# An antibody Fv against an archaeal DUF1805 protein

The target is a DUF1805 domain-containing protein from Archaea: MIICLRGILACGYFNLEVAERFGVTAAIVRGVSSFDEMLEAKVVNVTSKARELGVTEGCSGRDAVLRFS

The starting Fv, with VH and VL each numbered sequentially: VH: QVQLQESGGDLVKPGGSLRLSCAASGFTFSSADMNWVRQAPGKGLEWLSSIKNDGSTTNYADSVKGRFTISRDNAKNSLYLQMNSLRAEDTAVYYCARYLEEDDGGFEFGYWGQGTLVTVSS VL: QSALTQPPSASGSPGQSVTISCTGTSSDIEFLLGVSWYQQHPGKAPKLMIYEVSKRPSGVPDRFSGSKSGNTASLTVSGLQAEDEADYFCSSINLFGNYVFGGGTKLTVL

In silico complex, binder last:
């Protein structure tokens, strides 16, 4: 996972329900095995807090990291 | 009153299998996520597994993943733990547990059964 | 084994206050989101005393309090009574959905 100032870009090991319950800013990508692959991947899920920062499903991991920085 | 009662603990040999049950009463079982937690004799607590109220999602600790299977039967108000490939280190009291409240901050174990002892020994 | 570190023992006299610490030791620290504390008397199931760092369930006396600073959570038991002699475990859930427990602290009331 990539930990930024305002949020986290995470892969499929991440529990979105736990993150949502505790008010964590997070975006999820899947099918990736490296840092560079995470940045190029499509975000498939977001928490409510991530959505408040303008991160939505369909954006790139790079776009999410920029908003979480 | 929330009541949880574990059963099925026994003496088994290494490599064996055992199925634990937890009978629930005093709450709407089908609305509650459920968990298994164990405690080796004289040791601390170890969370093992969780299951969503509808059975849709399960989680496992690395120590038991691939060997243990959590399941539930909401019609019977029952939670189960199928334990395969048992090892000596699985010797413990096994508790079923429910979160304190079903909806708010519900990842703390507010309700516990009495436990059932599993002993894995030759 | 445990990702949360607790002292193995603590003690105090009746009427005093004792604080038990719980410190993360790995990546689980940054995900110590909802620290809970459990009391366990010998031969009994654990009882939830504190959840979400500082909240008490109904029926838990207000002399039990919790706090967190950085990666260390604390349980404070004030006005110690003989019945407070027990094992105390901290716990958290990580962002992968796995629970971790501390190794436990045996509290002795002198």
């Amino acid at each position: 996972m990539i930990i930024c100032l305002r949020g986290i870009l995470a892969c499929g090991y991440f529990n979105l329900e736990v993150a949502e319950r505790f008010g964590v800013t997070a975006a999820i990508v899947r099918g990736v095995s490296s840092f560079d692959e995470m940045l190029e991947a499509k975000v498939v899920n977001v928490t409510s807090k991530a959505r408040e920062l303008g991160v939505t499903e369909g954006c790139s991991g790079r776009d999410a990291v920029l908003r979480f920085s | 009153q929330v009541q949880l009662q574990e059963s099925g603990g026994d003496l088994v040999k290494p490599g064996g299998s055992l199925r634990l049950s937890c009978a629930a009463s005093g709450f709407t079982f089908s609305s509650a996520d459920m968990n298994w937690v164990r405690q080796a004799p004289g040791k601390g607590l170890e969370w093992l597994s969780s299951i969503k109220n509808d059975g849709s999602t399960t989680n496992y600790a690395d120590s038991v993943k691939g060997r243990f299977t959590i399941s539930r039967d909401n019609a019977k108000n029952s939670l189960y733990l199928q334990m395969n490939s048992l090892r000596a280190e699985d010797t413990a009291v096994y508790y079923c547990a429910r979160y304190l409240e079903e909806d708010d901050g519900g990842f703390e174990f507010g309700y516990w059964g009495q436990g059932t002892l599993v002993t894995v020994s030759s | 084994q445990s990702a949360l570190t607790q002292p193995p023992s603590a003690s105090g006299s009746p009427g005093q206050s004792v604080t038990i610490s719980c410190t993360g030791t790995s990546s689980d620290i940054e995900f110590l989101l909802g620290v809970s504390w459990y009391q366990q008397h010998p031969g009994k199931a654990p009882k939830l005393m504190i959840y979400e760092v500082s909240k008490r369930p109904s029926g838990v006396p207000d002399r039990f309090s919790g706090s967190k600073s950085g990666n260390t959570a604390s349980l404070t038991v004030s006005g110690l009574q003989a019945e407070d002699e027990a094992d105390y475990f901290c716990s958290s859930i990580n962002l992968f959905g796995n629970y971790v427990f501390g190794g436990g602290t045996k509290l002795t009331v002198l």

All structures and binding outcomes here are computed predictions, untested by experiment.

## CDR-H3 and the target helix

The first mutant combines VH D103G and VL F31Y. VH D103 grazes target R21, while VL F31, in CDR-L1, rests against target M1. The mutant is predicted to bind comparably to the starting design, which remains the baseline. Neither new residue holds a steady contact, but VH G105 gains a backbone hydrogen bond to target R21, perhaps offsetting the loss.

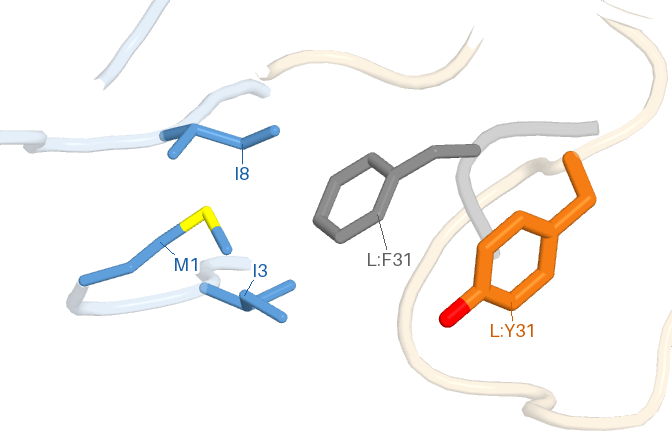
VL F31Y near target M1, I3 and I8, with the old side chain gray, the new one orange and target residues blue. In every panel, a dashed line is a polar contact in that particular model; only those that persist from model to model count as bonds in the text.

VH G105P and VH F107Y both lie in CDR-H3, where G105 brushes target R21 and F107 lies against the helical target residues V18, R21 and F22. Predicted binding strength is higher, and this mutant becomes the baseline. VH Y107 keeps the same partners, VH P105 lightly touches target E17 and R21, and VH D104 forms a salt bridge with target R21. Proline may stiffen the loop and position that aspartate, although the two edits cannot be credited separately.

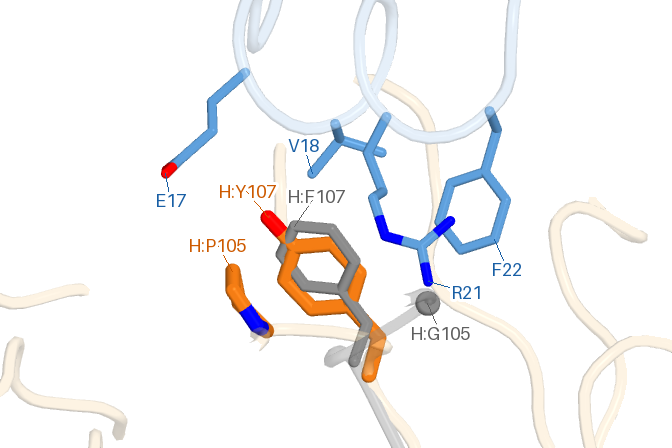
VH F107Y and G105P beside target E17, V18, R21 and F22.

## CDR-L1 and CDR-L3 along the hydrophobic patch

VL G34Y replaces a glycine just touching target F22. Its companion, VL L95W, replaces a CDR-L3 leucine that packs against target F14, A19 and V24 and shares a backbone hydrogen bond with target N15. Per the model, the pair probably impairs recognition severely. No reliable binding arrangement emerges, so crowding by either large ring is only a possible explanation.

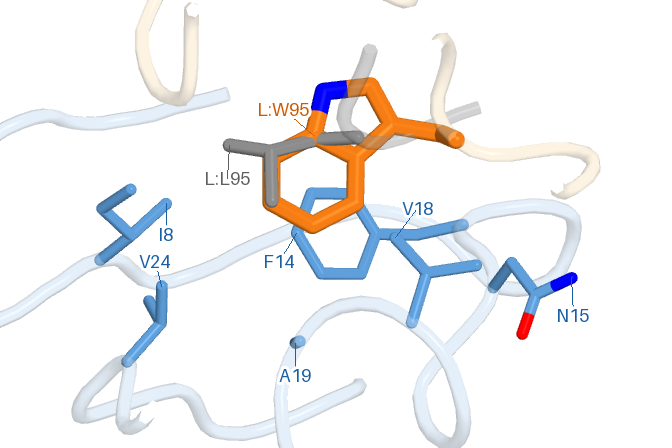
VL L95W among target I8, F14, N15, V18, A19 and V24.

The next mutant makes two leucines aromatic: VL L33Y, where the leucine contacts target F22, and VL L95F, beside target F14, A19 and V24. It is predicted to reduce affinity greatly. VL Y33 reaches target V18 and A19, hydrogen-bonding to the latter's backbone, while VL F95 lies against target M1, Y13 and F14. The Fv shifts, breaking the salt bridges from VH K52 to target E17 and from VH D104 to target R21, and parting VH Y107 from target V18. The new light-chain contacts apparently fail to repay those losses.

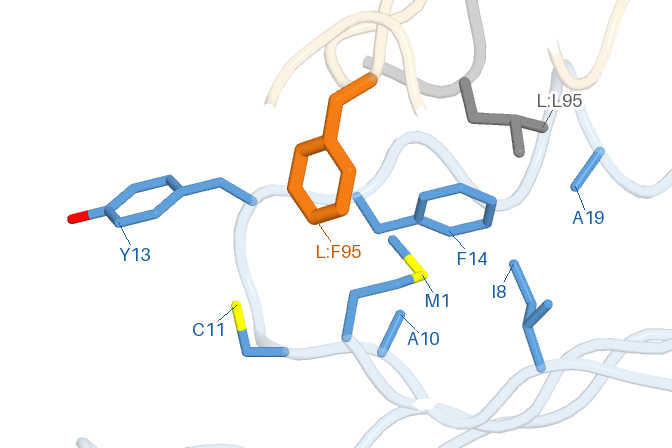
VL L95F near target M1, I8, Y13, F14 and A19.

VL L33R and VL F96P alter the leucine against target F22 and a phenylalanine against target M1 and Y13. This mutant is predicted to be a far weaker binder than the baseline, and the model cannot place it with confidence. A charge beside a hydrophobic surface could be responsible, as could a proline that removes a ring and constrains CDR-L3.

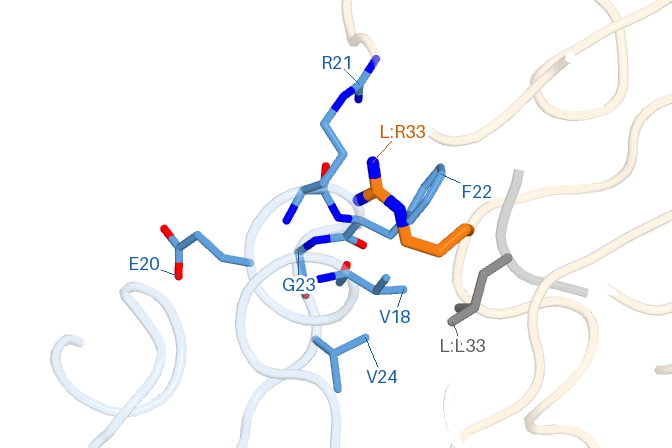
VL L33R, laid onto the earlier design's pose, near target V18, E20, R21, F22 and V24.

## The rim and the CDR-L3 tip

VH S56G changes a CDR-H2 serine with no steady target contact, and VL N94T changes an asparagine that skims target V18. Modelled binding is stronger, so both edits join the baseline. VH G56 stays off the target, VL T94 still only skims target V18, and VL L95 loses its packing against target A19. These contacts do not explain the gain.

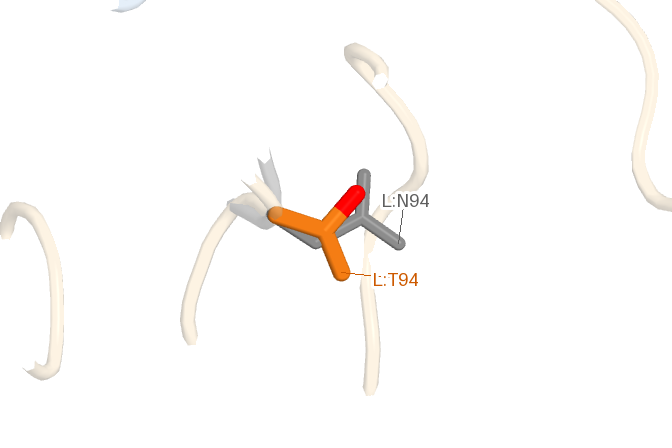
VL N94T, with no target residue close enough to be drawn.

VL S27G removes a side chain lightly touching target M1 and I3. It comes with VL L95Y, where the leucine now lies against target M1, F14 and V24. The model suggests that recognition suffers. VL G27 only brushes target M1, while VL Y95 keeps the leucine's contacts and adds target I8. Tyrosine may fit this nonpolar site less well despite its longer reach, though the glycine could also contribute.

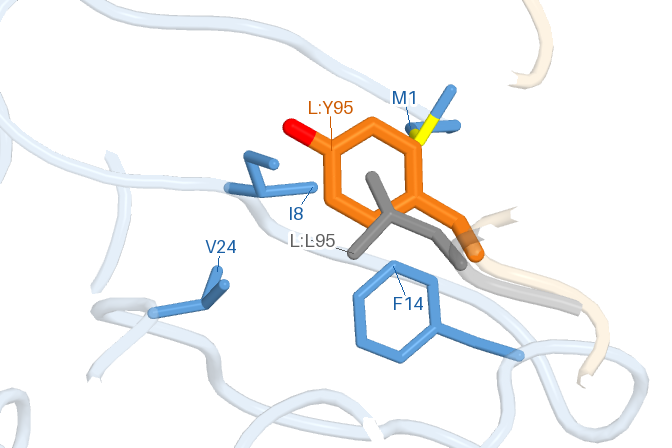
VL L95Y among target M1, I8, F14 and V24.

VH S31N and VL F31S change residues in CDR-H1 and CDR-L1, neither of which steadily touches the target in this baseline. The pair is predicted to preserve affinity and is not carried forward. Both replacements also stay clear of the target, consistent with tolerant positions, and VL L95 regains target A19.

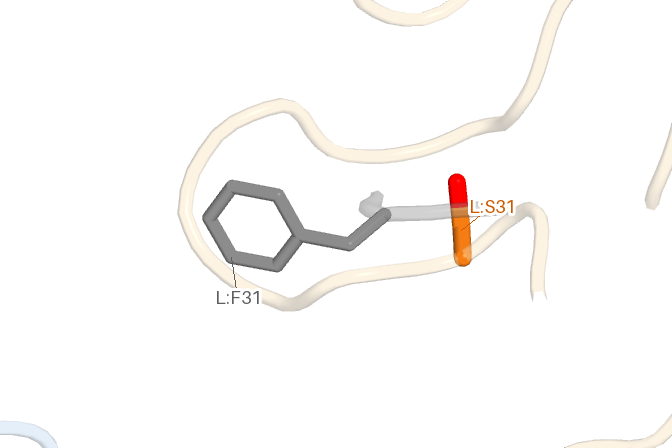
VL F31S, with the old binder laid onto the new pose and no target residue close enough to be drawn.

## Around target R21 and F22

VH Y107N replaces the ring against target V18, R21 and F22, while VL L95Y again replaces the leucine against target M1, F14 and V24. The result is a much weaker predicted binder. VH N107 makes no steady contact, and VL Y95 reaches target I8 but loses V24. The drop exceeds that of the previous VL L95Y mutant, suggesting that a short amide cannot cover the helix as a ring does.

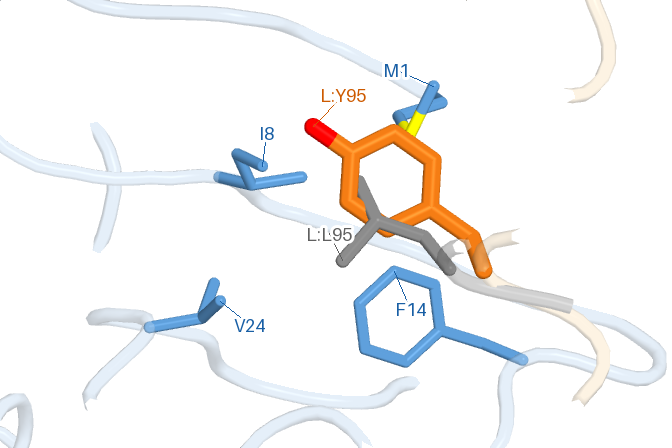
VL L95Y beside target M1, I8, F14 and V24.

VH D104M replaces the salt-bridge partner of target R21, and VL G97S replaces a glycine grazing target N15 and V18. Computed binding strength falls far below the baseline. VH M104 only brushes target R21, and VL S97 only brushes target N15. Nearby, VL L95 trades target V24 for A19, and VL F96 gains target M1. Losing the charge pair is a likely cost, though CDR-L3 may also need its glycine's flexibility.

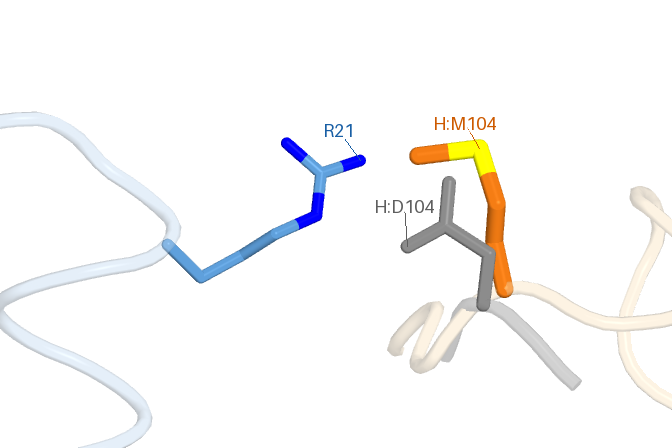
VH D104M beside target R21.

VL L33M and VL G34L both face target F22, which the leucine packs against and the glycine hardly reaches. Per the model, they probably impair recognition. Both new side chains pack against target F22, while VL L95 again exchanges target V24 for A19. Extra bulk here may disturb the neighbouring fit more than it helps.

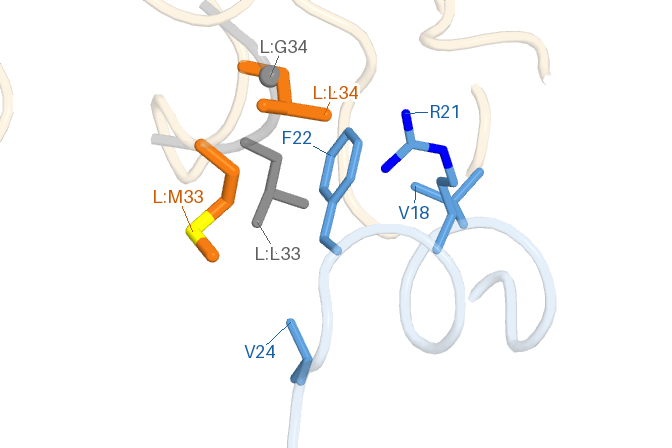
VL L33M and G34L near target V18, R21, F22 and V24.

VH G106T alters a glycine in light contact with target R21 and F22, paired with VL L95Y at the site bounded by target M1, F14 and V24. This combination is expected to reduce affinity. VH T106 keeps the light contacts and VL Y95 adds target I8, but the VH D104 salt bridge to target R21 disappears. A branched residue may reshape CDR-H3, although its effect cannot be separated from the tyrosine's.

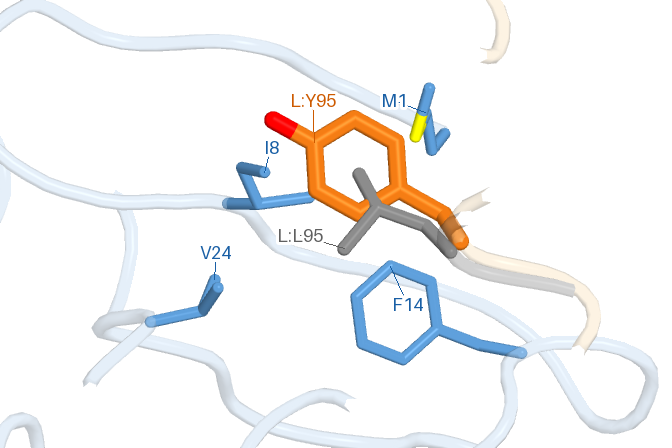
VL L95Y next to target M1, I8, F14 and V24.

## The CDR-L3 flanks and neighbouring loops

VL S27N changes the serine skimming target M1 and I3, and VL F96M changes the ring against target Y13 and F14. The mutant is a comparable binder in the prediction, and the baseline stays. VL N27 has no steady contact, VL M96 retains only target Y13, and VL L95 regains target A19. A flexible hydrophobic chain seems an adequate substitute for the ring.

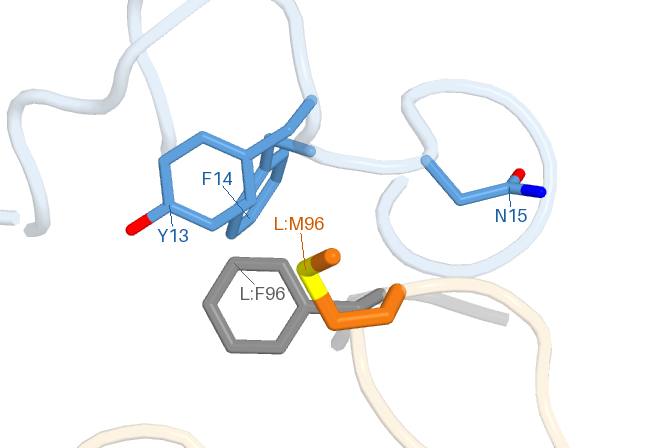
VL F96M near target Y13, F14 and N15.

VH Y107D replaces the tyrosine against target V18, R21 and F22, and VL F96L replaces the phenylalanine against target Y13 and F14. Predicted binding strength is far lower. VH D107 retains only target F22, forming no salt bridge with R21, and VL L96 retains only target Y13. Since methionine at VL 96 lost the same contact without an overall penalty, the missing ring at VH 107 is the likelier cause.

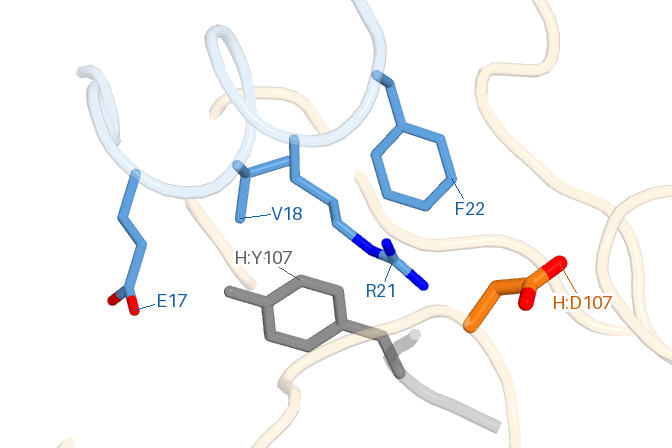
VH Y107D beside target E17, V18, R21 and F22.

VL F31S is now paired with VL Y99H in CDR-L3, and neither original residue steadily contacts the target. The model indicates that recognition probably improves, making this the new baseline. The replacements also stay off the target, but VL I29 now packs against target M1 and I3, and VL L95 regains target A19. An indirect adjustment of the loops is plausible. VL F31S brought no gain with its earlier partner, which hints at a role for the histidine without isolating it.

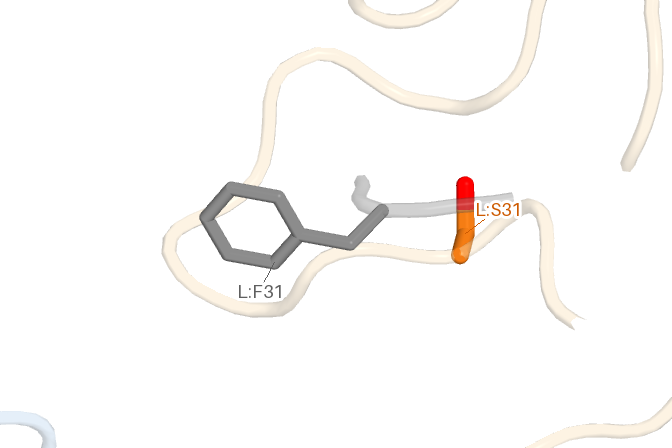
VL F31S in the VL Y99H combination, with the old binder laid onto the new pose and no target residue close enough to be drawn.

VL I93K replaces an isoleucine against target V18 and F22, and VL T94F replaces the threonine grazing target V18. Together they are predicted to reduce affinity sharply, leaving no dependable pose. Burying a lysine against nonpolar residues would be costly, and the added ring could crowd the loop.

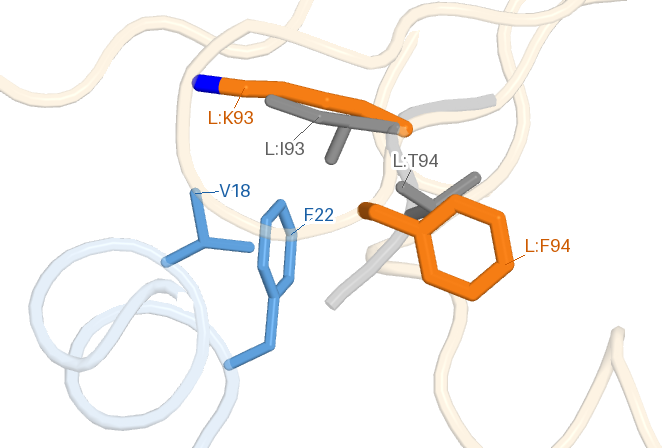
VL T94F and I93K, laid onto the earlier design's pose, near target V18 and F22.

## The assembled interface

The best design carries VH S56G, G105P and F107Y with VL F31S, N94T and Y99H. It is predicted to bind far better than the starting design, with moderate confidence in its interface.

Its sequence is: VH: QVQLQESGGDLVKPGGSLRLSCAASGFTFSSADMNWVRQAPGKGLEWLSSIKNDGGTTNYADSVKGRFTISRDNAKNSLYLQMNSLRAEDTAVYYCARYLEEDDPGYEFGYWGQGTLVTVSS VL: QSALTQPPSASGSPGQSVTISCTGTSSDIESLLGVSWYQQHPGKAPKLMIYEVSKRPSGVPDRFSGSKSGNTASLTVSGLQAEDEADYFCSSITLFGNHVFGGGTKLTVL

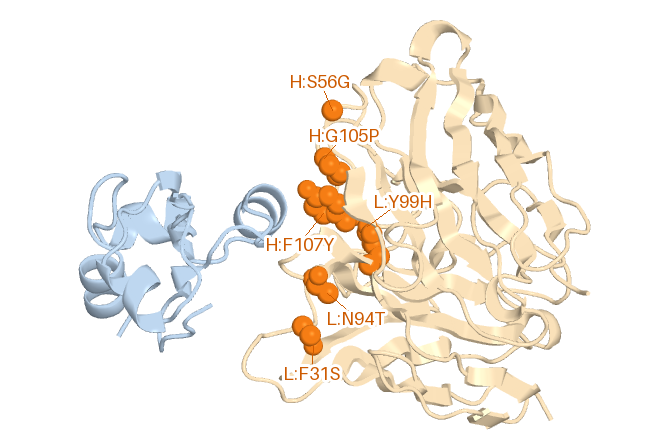
The whole final complex, with the target pale blue, the binder pale orange and side chains that differ from the start shown as orange spheres.

The predictions favor hydrophobic cover for the target helix, bordered by complementary charges. An aromatic ring at VH 107 spans target V18, R21 and F22, supported by aliphatic VL I93 and L33. VH K52 pairs with target E17. Target R21 receives salt bridges from VH D104 and VL E52, along with a backbone hydrogen bond from VH P105.

On the adjoining surface, the predictions favor leucine at VL 95, which fits against target F14, A19 and V24 and hydrogen-bonds through its backbone to target N15. VL 96 suits phenylalanine, or apparently methionine, beside target Y13, while VL D28 and I29 cover the target's N-terminal end.

The model disfavors mutants with short polar residues at VH 107, aromatics at VL 95, positive charges at VL 33 or 93, proline at VL 96, or no acid at VH 104. Mutants that enlarge VL G34, VL G97 or VH G106 also fare worse. Each of these changes comes with a second edit, so the firmest cautions are the recurring ones: keep the ring at VH 107 and avoid extra bulk at VL 95 and VL 34.